Nanobody substitutions against arsenate reductase

The target was arsenate reductase from Gammaproteobacteria: MSVEIYHNPRCSKSRATLALLEENGVTPDIRLYLENPPTEAQLADVISQLGITPRELLRKGEAEYKENNLNDDSLSDQQIIALMVQFPRLIERPIVITNGKARIGRPPEAVLEIL

The starting nanobody, numbered sequentially rather than by an antibody scheme, was: QVQLQESGGGLVQPGSSLRLSCAASGFKFLGYYMHWVRQAPGKGPEWVSSISRLGRITNYATSVKGRFSISRDNPSKTLYLQMNSLRPEDSAVYYCARDDYDYDSDDEDEFRYRGQGTQVTVSS

Modelled complex:
């Protein structure tokens, strides 16, 4: 079973989610997405597997949110994805991906649904 | 009370190796992920490496992957960082940090549970 986590080691929920994966016998592939961001195509796939809109994945409290006028309702989904790839701090974390499904680990236990 | 004591730093030449140690007390060491973070003058903390409670999951910042190795010895409550092929950009104060497990925070943390640090200086 291949499991990937979009991980931010400075984020406590990201670390707690990783701890839960270990407790369940899972050793995921860790993507440090802030250093190695996804491509636009990869992020689009992840958003589809999450079952949400790109806007729902945004971290609204990041400086890049205001700096890039992400409150503008006229931005297209593709424009929002491009901005998240360019400024990966905008991407909500952690994201666990396995078996064509994805979950955001907020709360961390939500990821157990797709294992 | 959480106590963490780093040691093993020093002044070395580029290409050298150092092994950092961290003695932990005042908490259930086995119950926590442990981290190494480093801080150069005038910069915020930079995450370096993490290790899971049993040591089965490790990961590293891209800048150190392949050169540094994190390990832990749970019976002795000691965390280690083996640093090989050291470069001048590795110069920093290195801190051993216990995971804070703050599930309610949306912000990046500063690794609040850490020791006094040990200085590593790599100079040509």
């Amino acid at each position: 079973m291949s499991v990937e986590i979009y991980h931010n080691p400075r984020c406590s929920k990201s670390r707690a989610t990783l701890a839960l994966l270990e407790e369940n016998g899972v050793t995921p592939d860790i993507r440090l997405y802030l250093e190695n961001p996804p491509t636009e195509a990869q992020l689009a796939d992840v958003i589809s597997q999450l079952g949400i809109t790109p806007r729902e994945l945004l971290r609204k409290g990041e400086a890049e949110y205001k700096e890039n006028n992400l409150n503008d309702d006229s931005l297209s989904d593709q424009q929002i994805i491009a901005l998240m790839v360019q400024f990966p701090r905008l991407i909500e974390r952690p994201i666990v991906i396995t078996n064509g499904k994805a979950r955001i680990g907020r709360p961390p236990e939500a990821v157990l649904e797709i294992l | 009370q959480v106590q963490l004591q780093e040691s093993g730093g020093g002044l070395v030449q580029p290409g050298s190796s150092l092994r950092l140690s961290c003695a932990a007390s005042g908490f259930k060491f086995l119950g926590y992920y442990m981290h190494w973070v480093r801080q150069a003058p005038g910069k915020g903390p930079e995450w370096v490496s993490s290790i899971s409670r049993l040591g089965r999951i490790t990961n590293y910042a891209t800048s150190v992957k392949g050169r540094f190795s994190i390990s832990r010895d749970n019976p002795s409550k000691t965390l280690y960082l083996q640093m090989n092929s050291l470069r001048p950009e590795d110069s920093a104060v290195y801190y051993c940090a216990r995971d804070d497990y703050d599930y309610d925070s949306d912000d990046e943390d500063e690794f609040r549970y850490r020791g006094q640090g040990t200085q590593v200086t790599v100079s040509s």

Every structure and effect on binding here is a model's prediction, presumably a reasonable guess, and none was measured.

1. The first mutant was D99G, in the binder's CDR3, where the aspartate lay against target R15 and formed a salt bridge with it. The predicted effect was negative, so the starting design remained the running best. The mutant could not be placed reliably on the target. Glycine removes the charge and loosens the backbone, and either may have mattered.

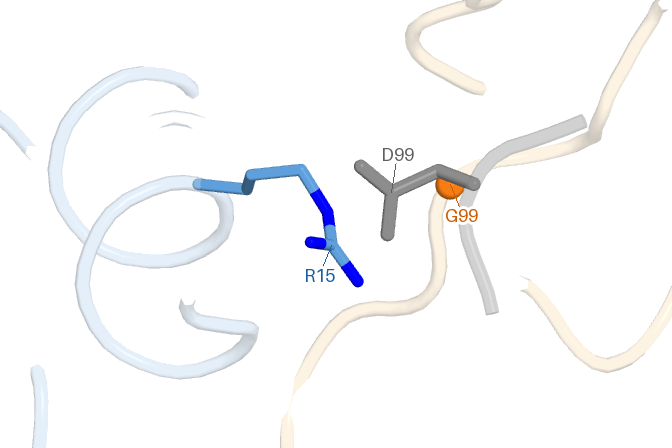
D99G beside target R15, with the old side chain in gray, the new one in orange and target residues in blue. Throughout, dashed lines are the polar contacts of just the one model drawn; a bond that most other predictions lack is treated as absent in the text.

2. I57W enlarged a CDR2 isoleucine that rested on target L18, E22 and T27. This had a negative predicted effect, and the isoleucine stayed. No dependable binding arrangement emerged, perhaps because the broad indole ring did not fit where a compact, branched side chain had.

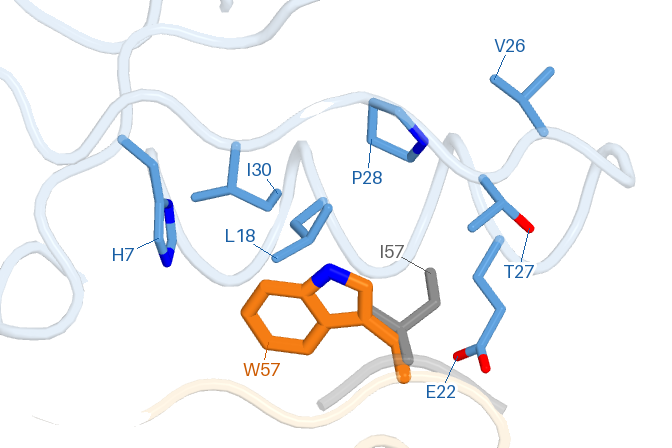
I57W with nearby target residues, including L18, E22 and T27.

3. In CDR3, F111Y added a hydroxyl to a ring that lay against target R10. The predicted effect was negative, and the substitution was dropped. The modelled complex was too uncertain to read, but the hydroxyl may have lacked room or a hydrogen-bonding partner.

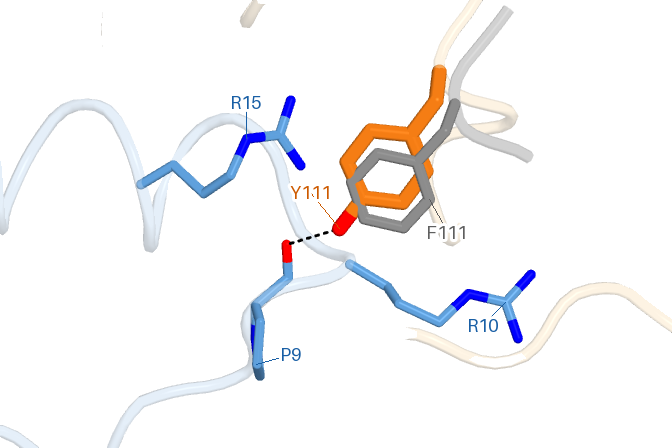
F111Y with target P9, R10 and R15.

4. I57R put a long, positive side chain in place of the binder isoleucine touching target L18, E22 and T27. Against the running best, the predicted effect was negative. The binder's position became uncertain. Although arginine could in principle pair with E22, this mutant and the tryptophan together suggested a preference for a modest hydrophobic group.

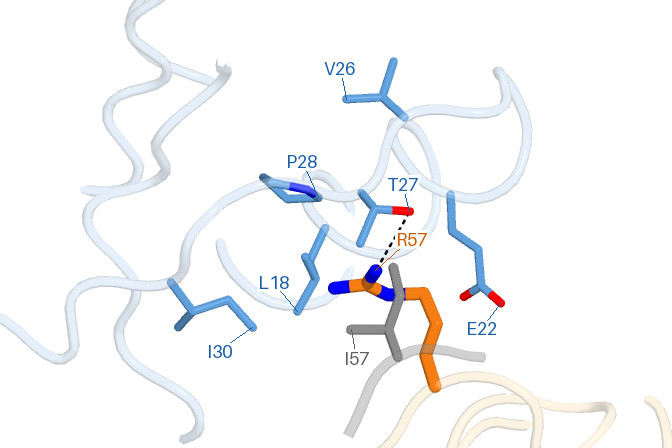
I57R among target residues including L18, E22, T27 and I30.

5. The binder's S52, in CDR2, made a hydrogen bond to target E22, and S52K replaced it with lysine. The effect was predicted to be negative, so serine was retained. There was no trustworthy complex to inspect. Lysine complements the glutamate's charge, but was probably too long for a gap that serine already spanned.

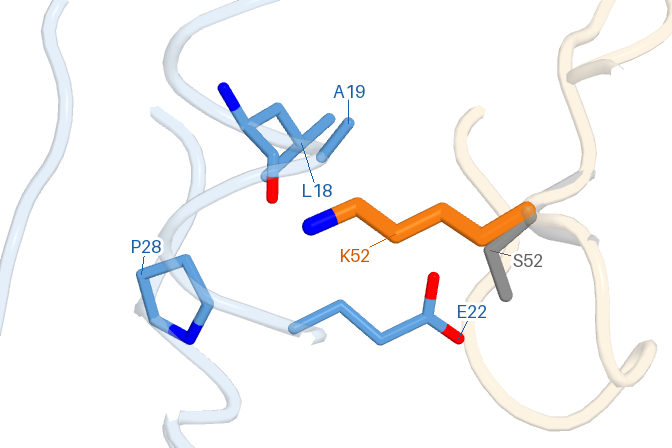
S52K laid onto the earlier design's pose, with target L18, A19, E22 and P28.

6. Next door, R53L exchanged an arginine that leaned on target E23 and formed a salt bridge with it. A negative predicted effect left the running best unchanged. The model did not settle on a placement, plausibly because leucine offered the acidic helix no countercharge.

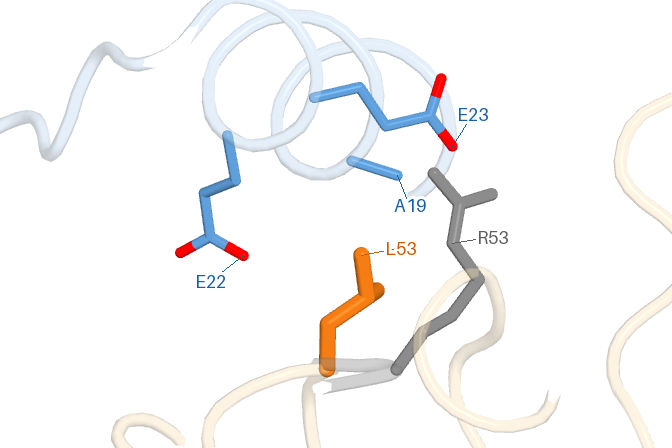
R53L with target A19, E22 and E23.

7. E108Y altered a CDR3 glutamate that hydrogen-bonded to target N8 and lay along target R10 in a salt bridge. The predicted effect was negative, and glutamate stayed. New contacts could not be assigned with confidence. A neutral, bulky ring presumably could not replace the charge pairing.

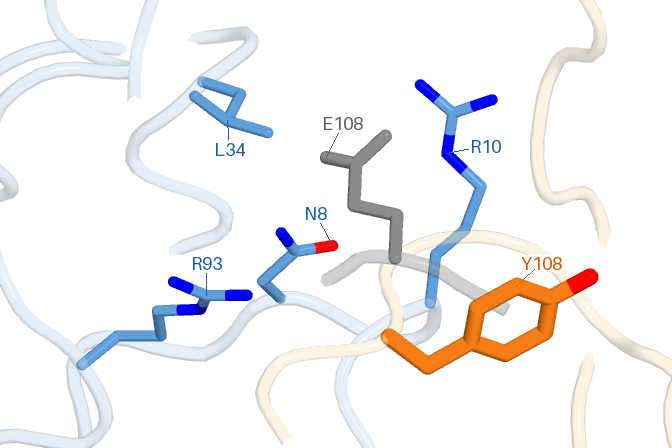
E108Y with target N8, R10, L34 and R93.

8. E108L made the same partner of target N8 and R10 into a hydrophobic residue of similar size. Its predicted effect was also negative, and the binding geometry was unresolved. Since leucine adds little bulk, loss of the carboxylate seemed the likelier explanation for both mutants.

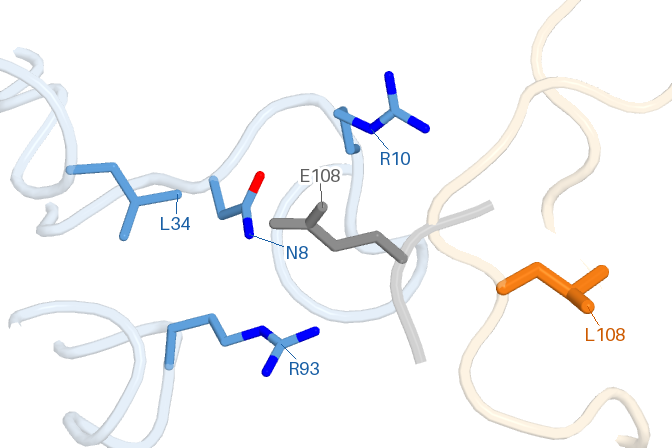
E108L laid onto the earlier design's pose, with target N8, R10, L34 and R93.

9. F111E replaced the binder's ring against target R10 with an acid. The predicted effect came out negative, leaving the starting design as the running best. The mutant found no convincing position on the target. Together with the tyrosine result, this suggested that nonpolar surface mattered more here than a possible salt bridge.

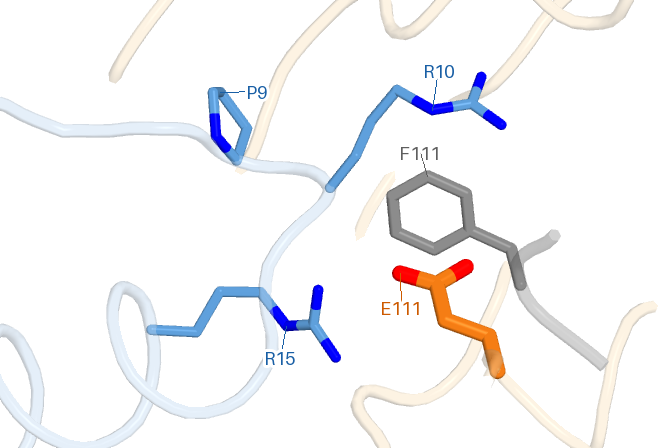
F111E laid onto the earlier design's pose, with target P9, R10 and R15.

10. N59V changed a CDR2 asparagine that sat against target I30. The predicted effect was positive, and this mutant became the running best. Valine kept the contact with I30 and also reached target L32. A branched hydrocarbon probably suited these aliphatic residues better than an amide, which gives up favorable interactions with water when buried.

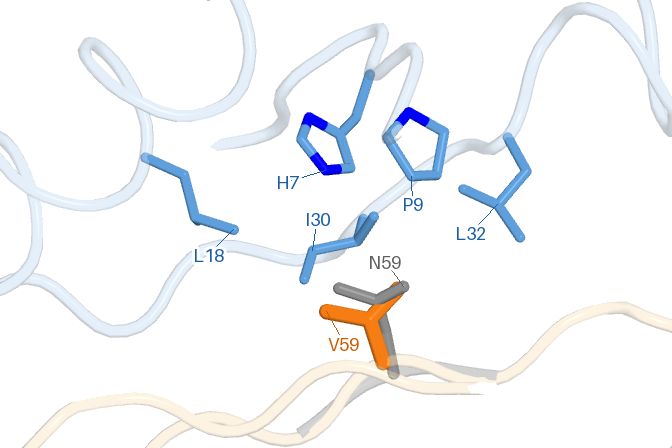
N59V with target H7, P9, L18, I30 and L32.

11. With V59 now in the binder, R53L again removed the arginine that formed a salt bridge with target E23. The predicted effect was negative, so arginine was kept. This time the complex could be read, and leucine only grazed target E22. The lost charge pair was the likely cost.

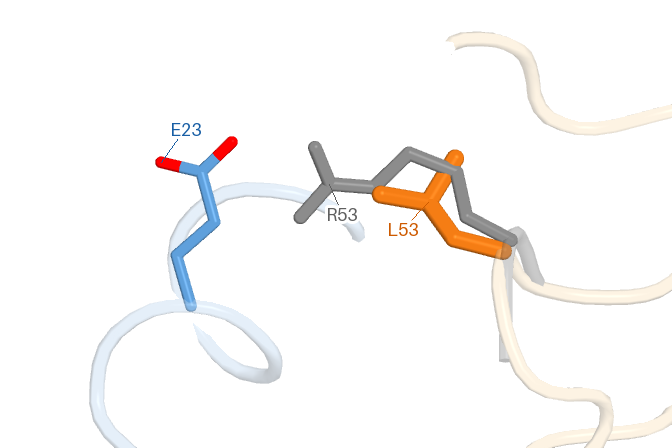
R53L beside target E23.

12. H35Q, in CDR1, replaced a histidine that made only glancing contact with target R15. The predicted effect was strongly negative, and the mutant was set aside. Glutamine brushed target P9 and R15, while binder Y101 gained contact with target S12 and A16. These contacts did not explain so large a loss.

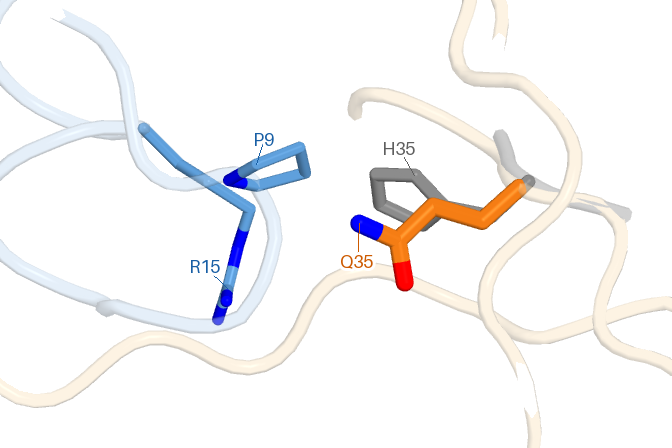
H35Q with target P9 and R15.

13. D102K reversed the charge of a CDR3 residue that just brushed target S12. With a positive predicted effect, it joined V59 in the running best. The lysine had no consistent partner on the target, although the binder's framework W47 now lay against target R10. The benefit may have been indirect, and the contacts left its cause unclear.

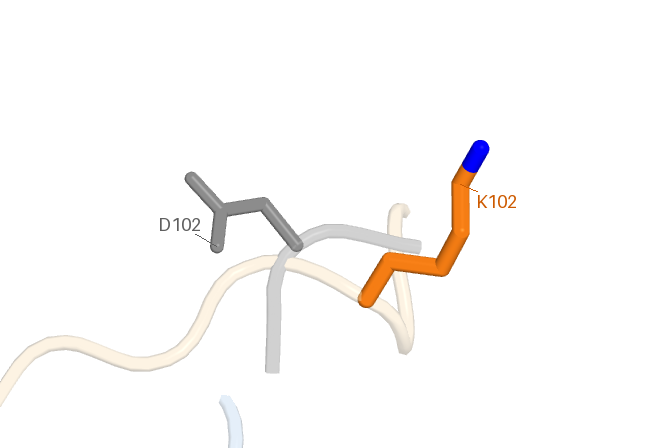
D102K, with no target residue close enough to be drawn.

14. V59N put asparagine back where the binder's valine touched target I30 and L32. The predicted effect was negative by a wide margin, and valine stayed. Even with K102 present, the binder could no longer be placed reliably, supporting the inference that this patch favored a hydrophobic partner.

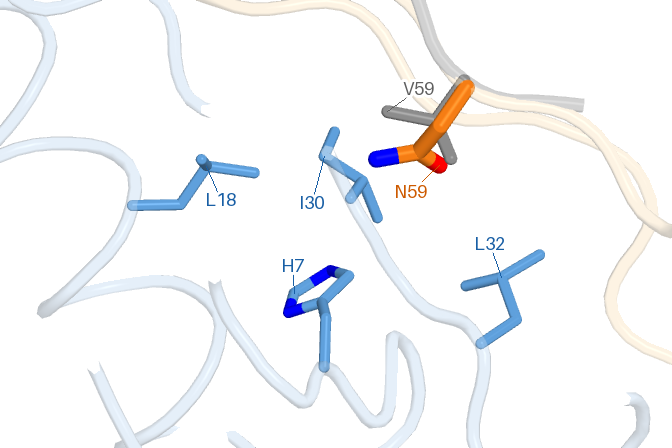
V59N with target H7, L18, I30 and L32.

15. R53H substituted histidine for the binder arginine paired with target E23. The running best held, as the predicted effect was negative. Histidine only skimmed target E22, and binder W47 lost its contact with target R10. Being shorter and mostly uncharged, histidine probably shared leucine's inability to maintain the salt bridge.

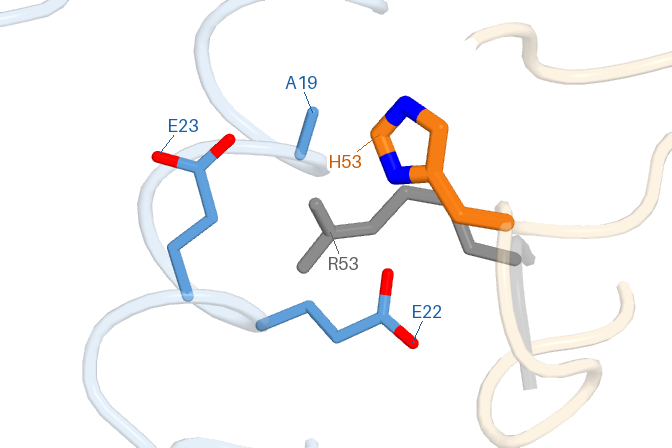
R53H with target A19, E22 and E23.

16. Y33F removed the hydroxyl from a CDR1 tyrosine that rested on target L18 and A19 and hydrogen-bonded to target E22. The predicted effect was positive, and F33 was carried forward with V59 and K102. The ring kept its hydrophobic contacts without the hydrogen bond. Binder R53 gained a backbone hydrogen bond with target E22, binder L54 settled against that glutamate, and binder I57 reached target P28, while binder W47 left target R10. Removing the hydroxyl may have let CDR2 sit closer to the helix.

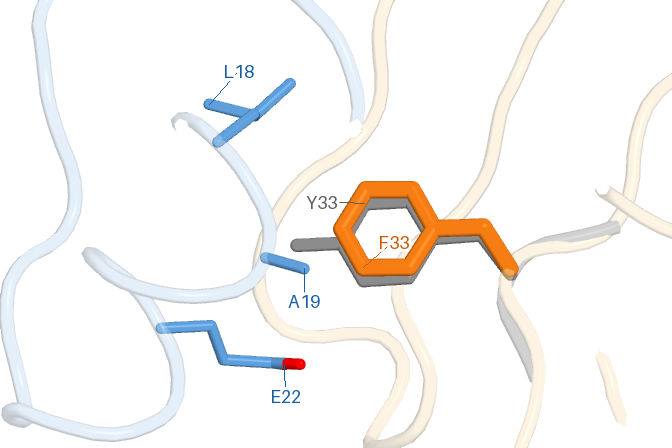
Y33F with target L18, A19 and E22.

17. E108S shortened the binder glutamate, which by now formed salt bridges with target R10 and R89, besides lying along R10 and hydrogen-bonding to target N8. The substitution had a negative predicted effect and was not kept. Serine made no lasting contact, and binder D109 lost a backbone hydrogen bond with R10. A small polar group apparently lacked the necessary reach and charge.

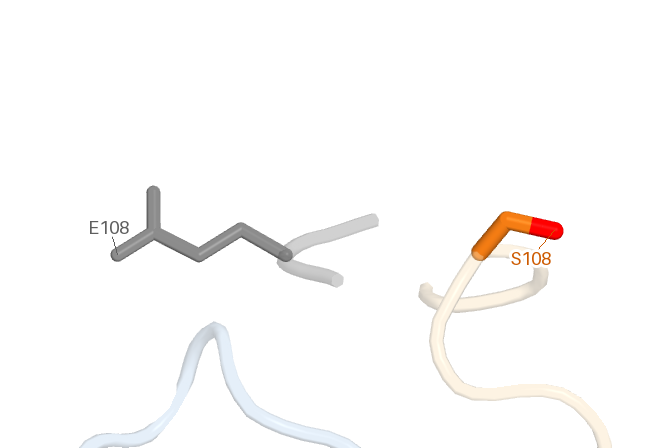
E108S, with the old binder laid onto the new pose and no target residue close enough to be drawn.

18. Y103S removed a CDR3 ring that lay against target A16 and P108. The predicted effect was roughly neutral, and the running best kept its tyrosine. The serine residue made a backbone hydrogen bond with target S12 instead. Either that offset the lost packing, or the ring had contributed little.

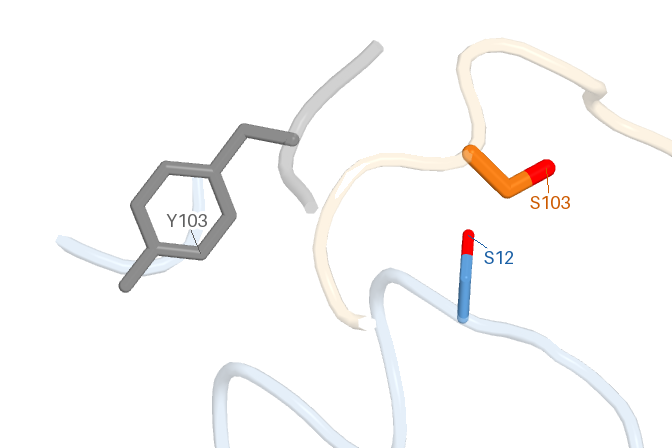
Y103S beside target S12, with the old binder laid onto the new pose.

19. E108I placed a branched hydrophobic residue where the binder's glutamate engaged target N8, R10 and R89. The predicted effect was negative, so glutamate remained. Isoleucine still touched R10, but the salt bridges and the bond to N8 were gone, as was a backbone hydrogen bond between binder D109 and R10. A new salt bridge from binder D104 to target K13 evidently did not compensate. As with tyrosine, leucine and serine, the missing carboxylate was the probable cause.

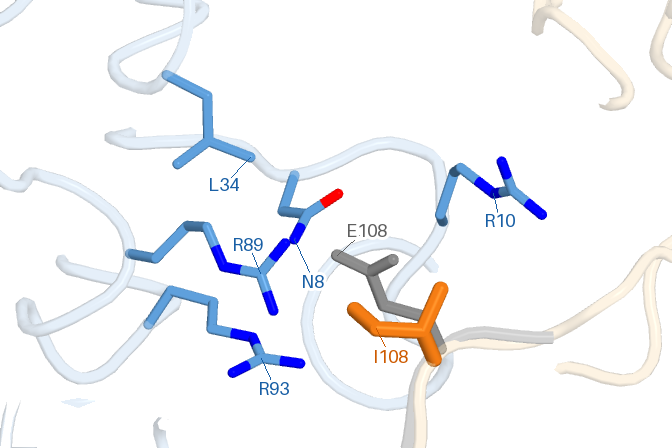
E108I with target N8, R10, L34, R89 and R93.

The best design overall was Y33F/N59V/D102K. Relative to the start, its predicted effect on binding was strongly positive, and its interface was modelled with confidence.

Its sequence was: QVQLQESGGGLVQPGSSLRLSCAASGFKFLGYFMHWVRQAPGKGPEWVSSISRLGRITVYATSVKGRFSISRDNPSKTLYLQMNSLRPEDSAVYYCARDDYKYDSDDEDEFRYRGQGTQVTVSS

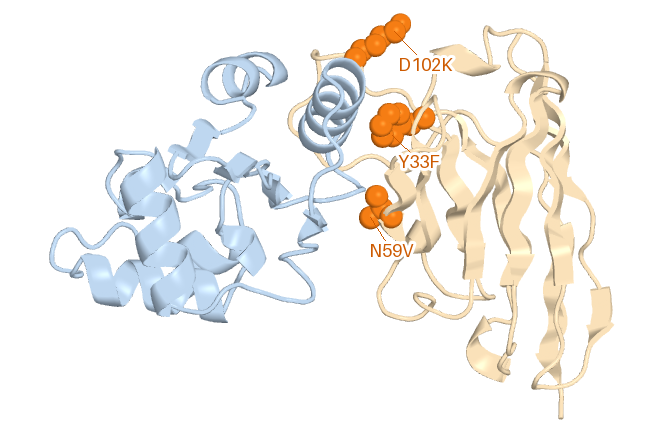
The whole final complex, with the target in pale blue, the binder in pale orange and the Y33F/N59V/D102K side chains as orange spheres.

Against this target, the predictions favored acidic CDR3 residues facing the arginines: binder E108 with target R10 and R89, and binder D99 with target R15. Binder D106 and D109 also paired with arginines in the model, but were never varied. Acid was not preferred throughout the loop, since position 111 did best as phenylalanine against target R10 and R15, and position 102 did better as lysine. The ring at binder position 103 appeared dispensable.

Elsewhere, the predictions favored nonpolar side chains: binder F33 on target L18 and A19, binder I57 on target L18, E22 and P28, and especially binder V59 on target I30 and L32. Near the target's acidic E22 and E23, they preferred a small serine at binder position 52 and arginine at 53, although the final model showed that arginine in a backbone hydrogen bond with E22 rather than its earlier salt bridge.

The changes to avoid, by these predictions, were removing the charge at binder positions 53, 99 or 108, enlarging 52 or 57, making 59 or 111 more polar, and exchanging H35 for glutamine, however little that histidine seemed to touch.